Scientist: The target is an alphaproteobacterial NadR/Ttd14 AAA domain-containing protein: MIMHADNLFIITGGPGAGKTTLLEAASAAGIRVGQEAARAIIQSQTAIDGPAVHWRDKALFAELMLDRDIQTFQALSASSEAALNDRGIPDLVAYARMFPLAYDAHFRRAAELYRYNPIVFFAPPWREIFVTDAERIEGWEHAVSVYAPMRDVYAELGYRIVELPKVPVAERLAFVRDVIANA

The starting nanobody, numbered sequentially rather than by an antibody scheme, is: ELQLVESGGGLVQAGGSLTVSCAASGRTISTDDMAWSRQAPGKERELVAGISFRGVTNYADTVKGRFTISRDNAKNTLYLQMNSLKPEDTAMYYCAAVAYWLGDVSLGKTYWGQGTQVTVSG

Co-folded model of the target and the binder:
């Protein structure tokens, strides 16, 4: 049975594209925000020296992320009030595509069973705000290289991709609110 | 736990070539982004070259065309081939590995080696 949460809108994208700043602004404006699973899992696993992190056991990490994403979907879909989800289950399909796992069919099945609003917001690569520091080794080309595979997964799953405009965060938030209001 | 050990540094004359290597142990680096950074005395560490787990390379403008980064996942080793060396390339060269979730550096872990000294004379 396909579960539809038309009130849940995914915001996703690659690194350094301003997604975190936008989600913080949305939360400050009173919009419900579903937290992405990876940060919470990494924090909890690190505290107990656990194996379920990307750099130790990718399969176990992915399973924990899937379970949390399903729980977040169910919690936020329980009311009709609009919510922004910081990434979603389709991001795990992208993960399994980038990092092959021994079993990955259930990630796609989950992405087909738990359906967010068909509109997905993508934060595109944005050169002017992309920064590196002395502790970071990724370059601009790397950040760009992860964007298209993620976008392709969402398109394959039937989502309509809406790229966020490259404007200050207040205007980005206004754009998102306008799209949500007309959805 | 991943450990990185650089080797191959040394003294070389200007115009010469040198290859430095970074041997990884503790786990494979096949799914890590890898890089070489360098630090000259009294200067800040700077990125020299990077190579993603998908094979995408990037180079600092100061070394582009002279240096080549490569990886051999079967040997769990990263390389930097340095040609047409200049005195300003003199630095301690550090190997780095980063494991990111979906390319997000804030959700990753960075490992650094101890460095290998490259000195270019003349």
């Amino acid at each position: 049975m396909i579960m539809h949460a038309d009130n849940l809108f995914i915001i996703t994208g690659g690194p350094g594209a301003g997604k975190t700043t936008l989600l913080e602004a949305a939360s400050a404006a009173g919009i419900r925000v579903g937290q992405e699973a990876a940060r919470a899992i990494i924090q909890s696993q690190t505290a107990i020296d656990g194996p379920a992190v990307h750099w130790r056991d990718k399969a176990l990490f992915a399973e924990l992320m899937l379970d949390r994403d399903i729980q977040t979907f169910q919690a936020l879909s329980a009311s009709s009030e609009a919510a922004l989800n910081d990434r979603g289950i389709p991001d795990l399909v992208a993960y399994a595509r980038m990092f092959p796992l021994a079993y990955d069919a259930h990630f796609r099945r989950a992405a087909e069973l738990y359906r967010y609003n068909p509109i997905v917001f993508f934060a595109p690569p944005w050169r002017e705000i992309f920064v590196t520091d002395a502790e970071r080794i990724e370059g601009w080309e790397h950040a760009v290289s992860v964007y298209a595979p993620m976008r392709d997964v969402y398109a394959e799953l039937g989502y309509r991709i809406v790229e966020l405009p490259k404007v200050p965060v207040a205007e980005r938030l206004a754009f998102v609110r306008d799209v949500i209001a007309n959805a | 736990e991943l450990q990185l050990v650089e080797s191959g540094g040394g003294l070389v004359q200007a115009g010469g070539s040198l290859t430095v290597s970074c041997a990884a142990s503790g786990r494979t680096i096949s799914t890590d982004d890898m890089a070489w950074s360098r630090q000259a005395p009294g200067k800040e560490r700077e990125l020299v070259a990077g190579i993603s787990f998908r094979g995408v390379t990037n180079y600092a403008d100061t070394v582009k065309g002279r240096f080549t980064i490569s990886r051999d996942n079967a040997k769990n080793t990263l390389y930097l081939q340095m040609n047409s060396l200049k005195p300003e390339d003199t630095a301690m060269y550090y190997c780095a590995a980063v494991a990111y979730w979906l390319g997000d550096v804030s959700l990753g872990k960075t490992y650094w080696g101890q460095g290998t000294q490259v000195t270019v004379s003349g």

How does it sit?

Colleague: Every structure and outcome here is predicted, with nothing measured in a lab. CDR3 supplies much of the interface. Its W101 and L102 lie against target R87 and Y95, S106 and L107 meet target R39, and A99 and K109 touch target W55. CDR1 reaches target W55 and K58, while F53 in CDR2 rests on target M98 and F99.

Scientist: What does G103R in CDR3 do?

Colleague: It comes out behind. Glycine only grazes the target, whereas arginine presses against target P15 and R87. Bringing two positive charges together probably hurts, and binder L102 also loses its contact with R87.

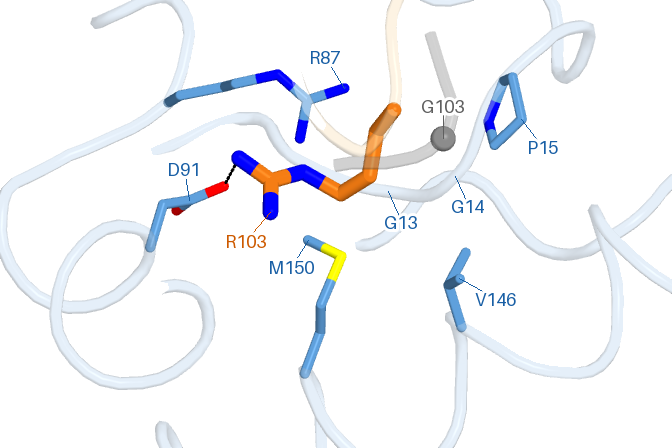
G103R near target P15 and R87, with the old residue gray, the new orange and the target blue. Here and below, any dashes link polar atoms that lie close in one sampled model; the text follows the consensus of the predictions, so the two can differ.

Scientist: And L102H with D104Y, in the same loop?

Colleague: That candidate falls far behind the start, with no reliable placement. It replaces the leucine lying on target R87 and Y95 and removes a negative charge near target P15. Either could matter.

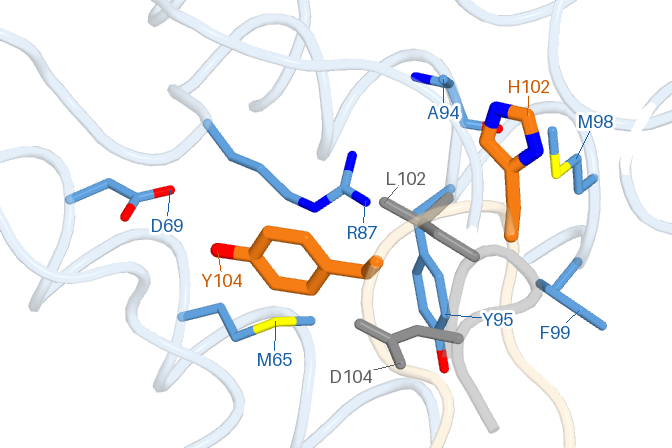
L102H and D104Y laid onto the earlier pose, near target R87, Y95 and M98.

Scientist: What about G108S, further along CDR3?

Colleague: It comes out ahead and becomes the current lead. Glycine brushes target W55, while serine holds no consistent contact. Elsewhere, binder D33 and N58 reach target H142 and E141, and W101 hydrogen-bonds to target E36. Serine may help indirectly by restricting the loop.

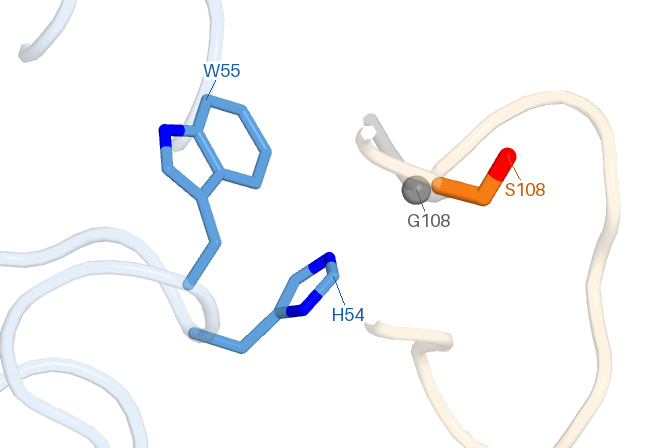
G108S beside target H54 and W55.

Scientist: Suppose we combine R27F, N58R and L107Y, one in each CDR?

Colleague: The prediction puts that far behind the current lead. Phenylalanine loses the hydrogen bond to target W55's backbone, and position 58 moves from target E141 to E138. Tyrosine adds contacts with target E36, A38 and H54, but neighboring S106 loses its bond to target R39. The lost bonds may outweigh the added packing.

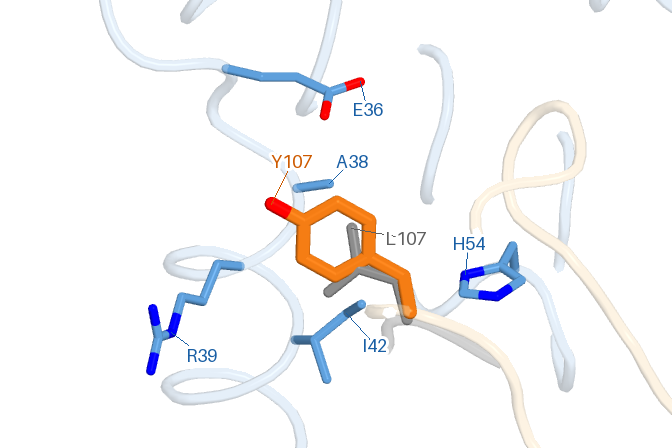
L107Y among target E36, A38, R39, I42 and H54.

Scientist: How do W101S, G103N and S106D fare in CDR3?

Colleague: They come out behind. Tryptophan spans target F61, M65, L92 and Y95, while serine meets only target H54. Asparagine gains bonds to target E36 and R87, but position 106 loses its bond to target R39. Removing the large ring is a plausible cause, though it isn't isolated.

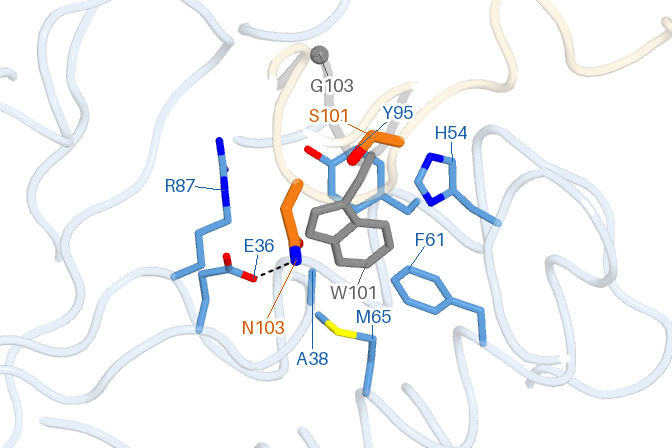
W101S and G103N near target E36, F61, M65, R87 and Y95.

Scientist: And I29F, V56D and Y100A, across the three CDRs?

Colleague: This candidate moves ahead, and all three carry forward. Position 29 has no stable contact either way, and aspartate 56 gives up valine's packing on target E141 and S145. Alanine 100 trades packing on target H142 for a backbone hydrogen bond to target H54. A smaller residue may help the loop settle, but the credit belongs to the set.

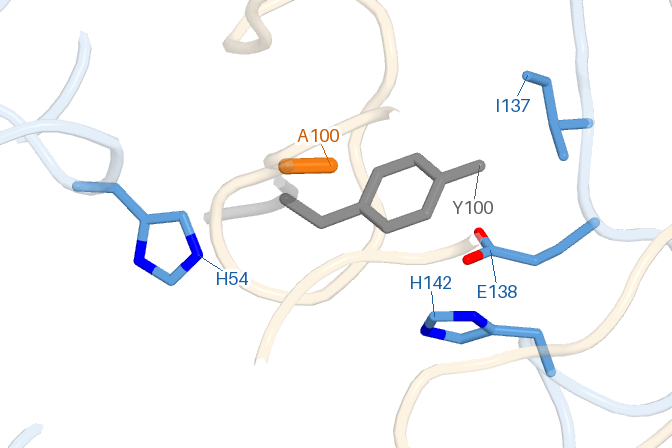
Y100A near target H54, E138 and H142.

Scientist: What happens with A100Q and S106Y in CDR3?

Colleague: They land far behind, without a dependable pose. In the current lead, these positions hydrogen-bond to target H54 and R39, so larger side chains might crowd those sites.

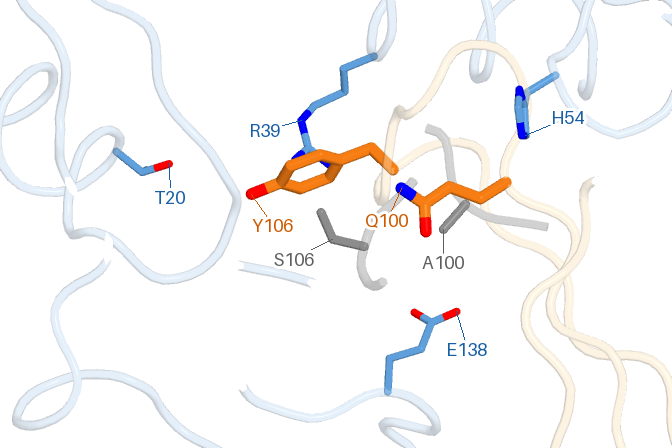
A100Q and S106Y laid onto the earlier pose, near target R39, H54 and E138.

Scientist: How about D104E with K109W, also in CDR3?

Colleague: That pair also comes out far behind, and its placement is uncertain. Beforehand, D104 skims target P15 and R39, and K109 lies on target W55. The longer acid or the bulky ring could be responsible.

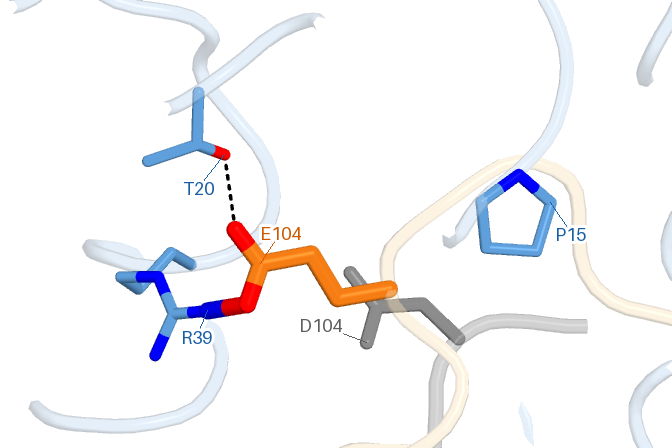
D104E near target P15, T20 and R39.

Scientist: What of D56I in CDR2, with V98R and A100Y in CDR3?

Colleague: They finish behind. Isoleucine meets target E141, arginine keeps valine's contact with target I137, and tyrosine adds a hydrogen bond to target E138. Binder D104 even gains a salt bridge to target R39, so the contacts don't explain the result.

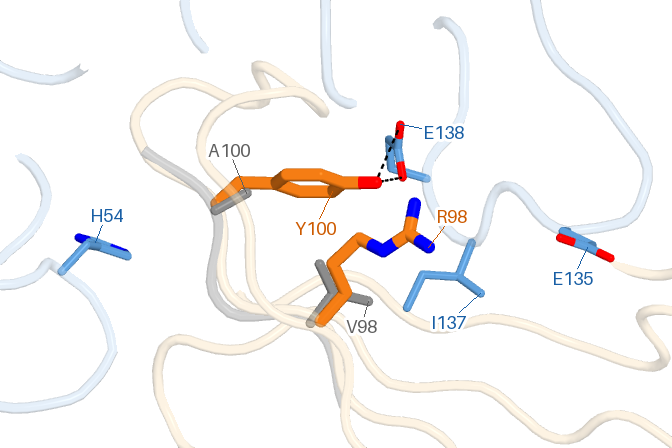
A100Y and V98R near target H54, I137 and E138.

Scientist: And R54T in CDR2, together with S108G?

Colleague: That comes out about level, so the current lead stays. Threonine loses arginine's faint contacts with target M98, S145 and P149, while either residue at 108 grazes target W55. Serine's earlier advantage may depend on context, or the mutations may offset each other.

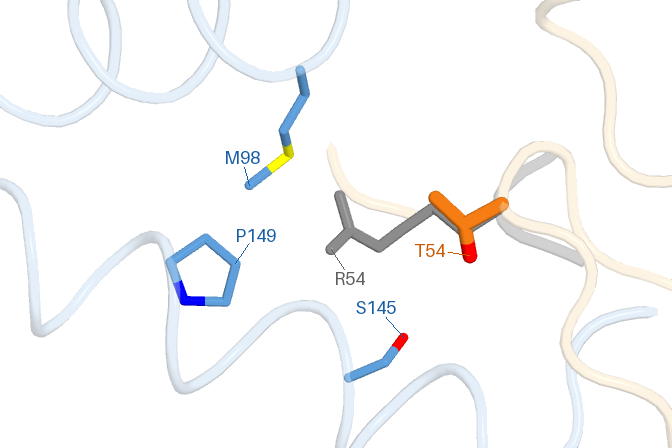
R54T near target M98, S145 and P149.

Scientist: What does R27K alone do in CDR1?

Colleague: It drops behind. Lysine keeps the positive charge and hydrogen-bonds to the backbone of target W55, a residue arginine now only brushes. That offers no clear reason for the setback.

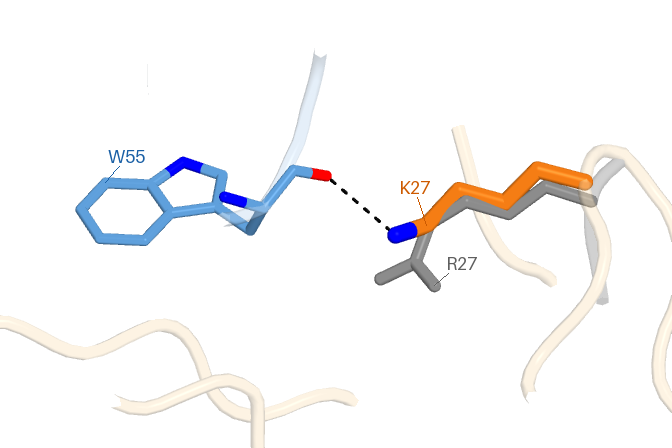
R27K beside target W55.

Scientist: How about F53H in CDR2, with G103A and D104S?

Colleague: The candidate ends up far behind. Histidine keeps phenylalanine's contact with target F99 but loses target H142. Alanine adds a backbone bond to target R136, while serine removes the negative charge near target R39. Poorer hydrophobic packing and poorer charge matching are both possible.

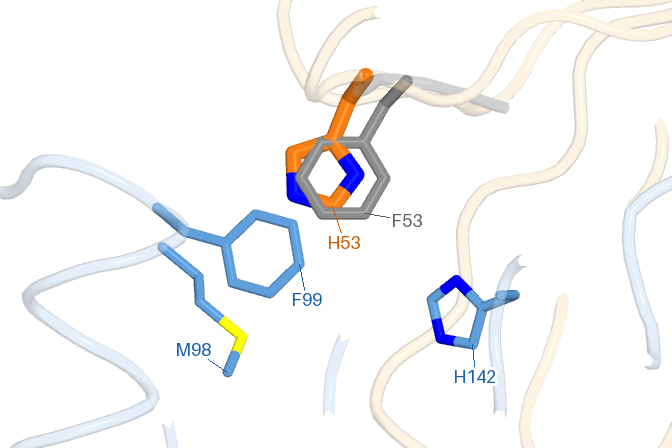
F53H near target M98, F99 and H142.

Scientist: And L102D by itself in CDR3?

Colleague: It comes out behind. Leucine's packing on target R87 becomes a salt bridge, and the backbone bond to target H54 passes from binder A100 to L107. The site seems to prefer a nonpolar residue, perhaps because pairing the charges doesn't repay the cost of stripping water from aspartate.

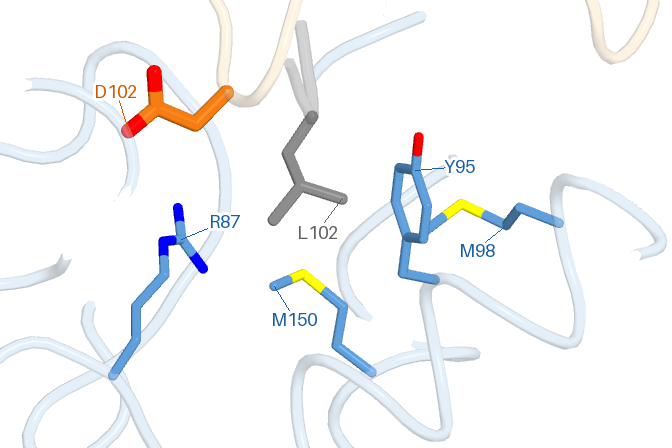
L102D among target R87, Y95, M98 and M150.

Scientist: What if R54T is paired with A100Y?

Colleague: The prediction places it behind. Threonine keeps only a light touch on target S145. Tyrosine retains the backbone bond to target H54 and adds contacts with target I137, G139 and H142. Since R54T is tolerated in the other pairing, tyrosine is the likelier cause, despite its extra contacts.

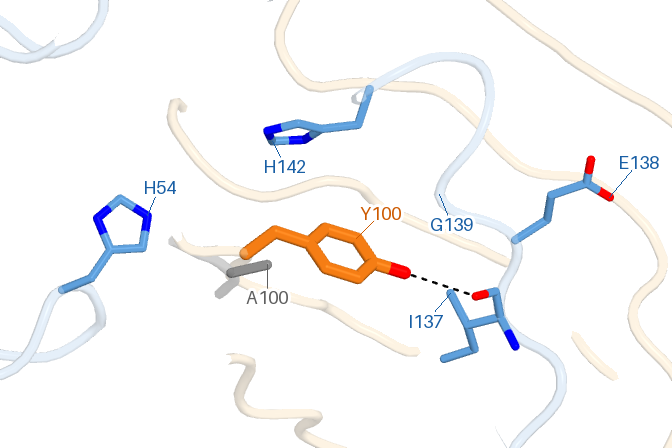
A100Y near target H54, I137, G139 and H142.

Scientist: How do A99M and G103Q fare in CDR3?

Colleague: They come out ahead, and both join the current lead. Methionine stays on target W55, as alanine does, and glutamine lightly touches target P15, E36, A38 and I42, leaving H142. The pose shifts: binder S52 gains target E141 and S145, and F53 gains target V146, while T31 releases target K58. The benefit may come from this reseating, which can't be assigned to either mutation alone.

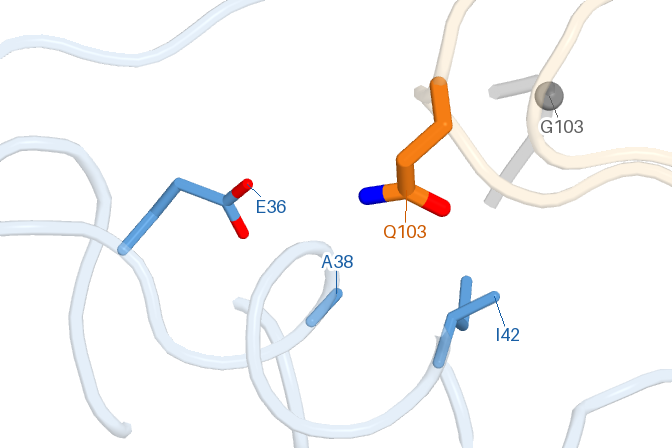
G103Q near target E36, A38 and I42, with the old binder laid onto the new pose.

Scientist: And R54M in CDR2, with D104R and S108Y in CDR3?

Colleague: That falls far behind, with no trustworthy pose. In the current lead, R54 hydrogen-bonds to target S145's backbone, D104 forms a salt bridge with target R39, and S108 skims target W55. Methionine cannot make that side-chain bond, and arginine would probably repel R39, though tyrosine's bulk may contribute too.

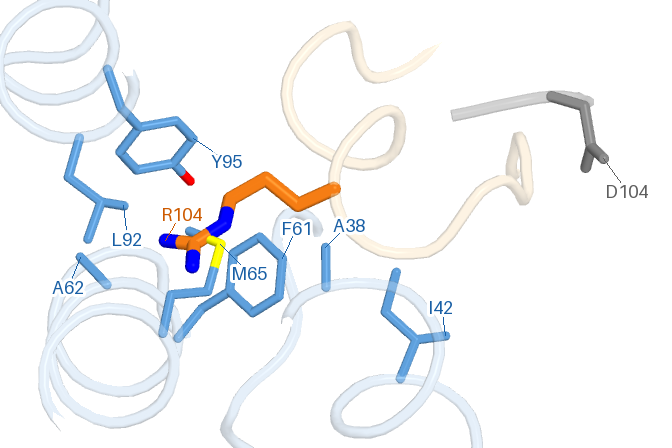
D104R laid onto the earlier pose, near target A38, I42, F61 and M65.

Scientist: Which candidate is best overall?

Colleague: The one carrying I29F, V56D, A99M, Y100A, G103Q and G108S. It comes out far ahead of the start, with a confidently predicted interface: ELQLVESGGGLVQAGGSLTVSCAASGRTFSTDDMAWSRQAPGKERELVAGISFRGDTNYADTVKGRFTISRDNAKNTLYLQMNSLKPEDTAMYYCAAVMAWLQDVSLSKTYWGQGTQVTVSG

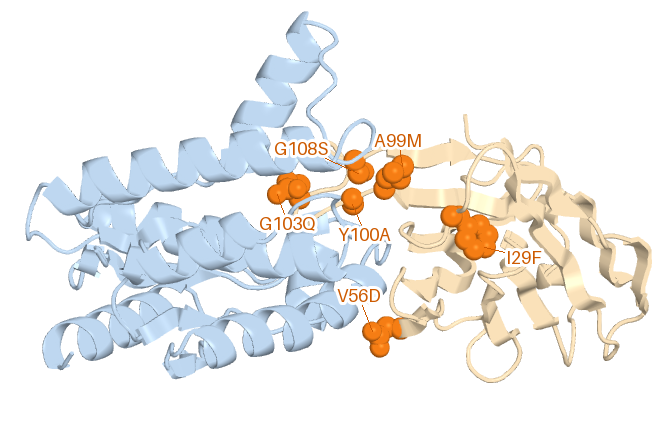
The final complex, with the target pale blue, the binder pale orange and side chains that differ from the start as orange spheres.

Scientist: So what does this target want from a binder?

Colleague: The predictions favor a hydrophobic center. Aromatic F53 and W101 cover target M98 and F99, L102 meets target R87, V146 and M150, and L107 lies on target R39 and I42. Binder M99 and K109 rest against target W55.

Around that, they favor matched polar groups: D104 pairs with target R39, D33 bonds to target H142, S52 and R54 to target S145, and N58 to target R127 and E141. Candidates do best with alanine at 100, whose backbone bonds to target H54, neutral glutamine at 103 and serine at 108.

They disfavor arginine at 103, aspartate at 102 and lysine at 27. Shrinking W101, replacing D104, or putting large rings at 106 through 109 also looks unfavorable, though that evidence comes only from combined mutations.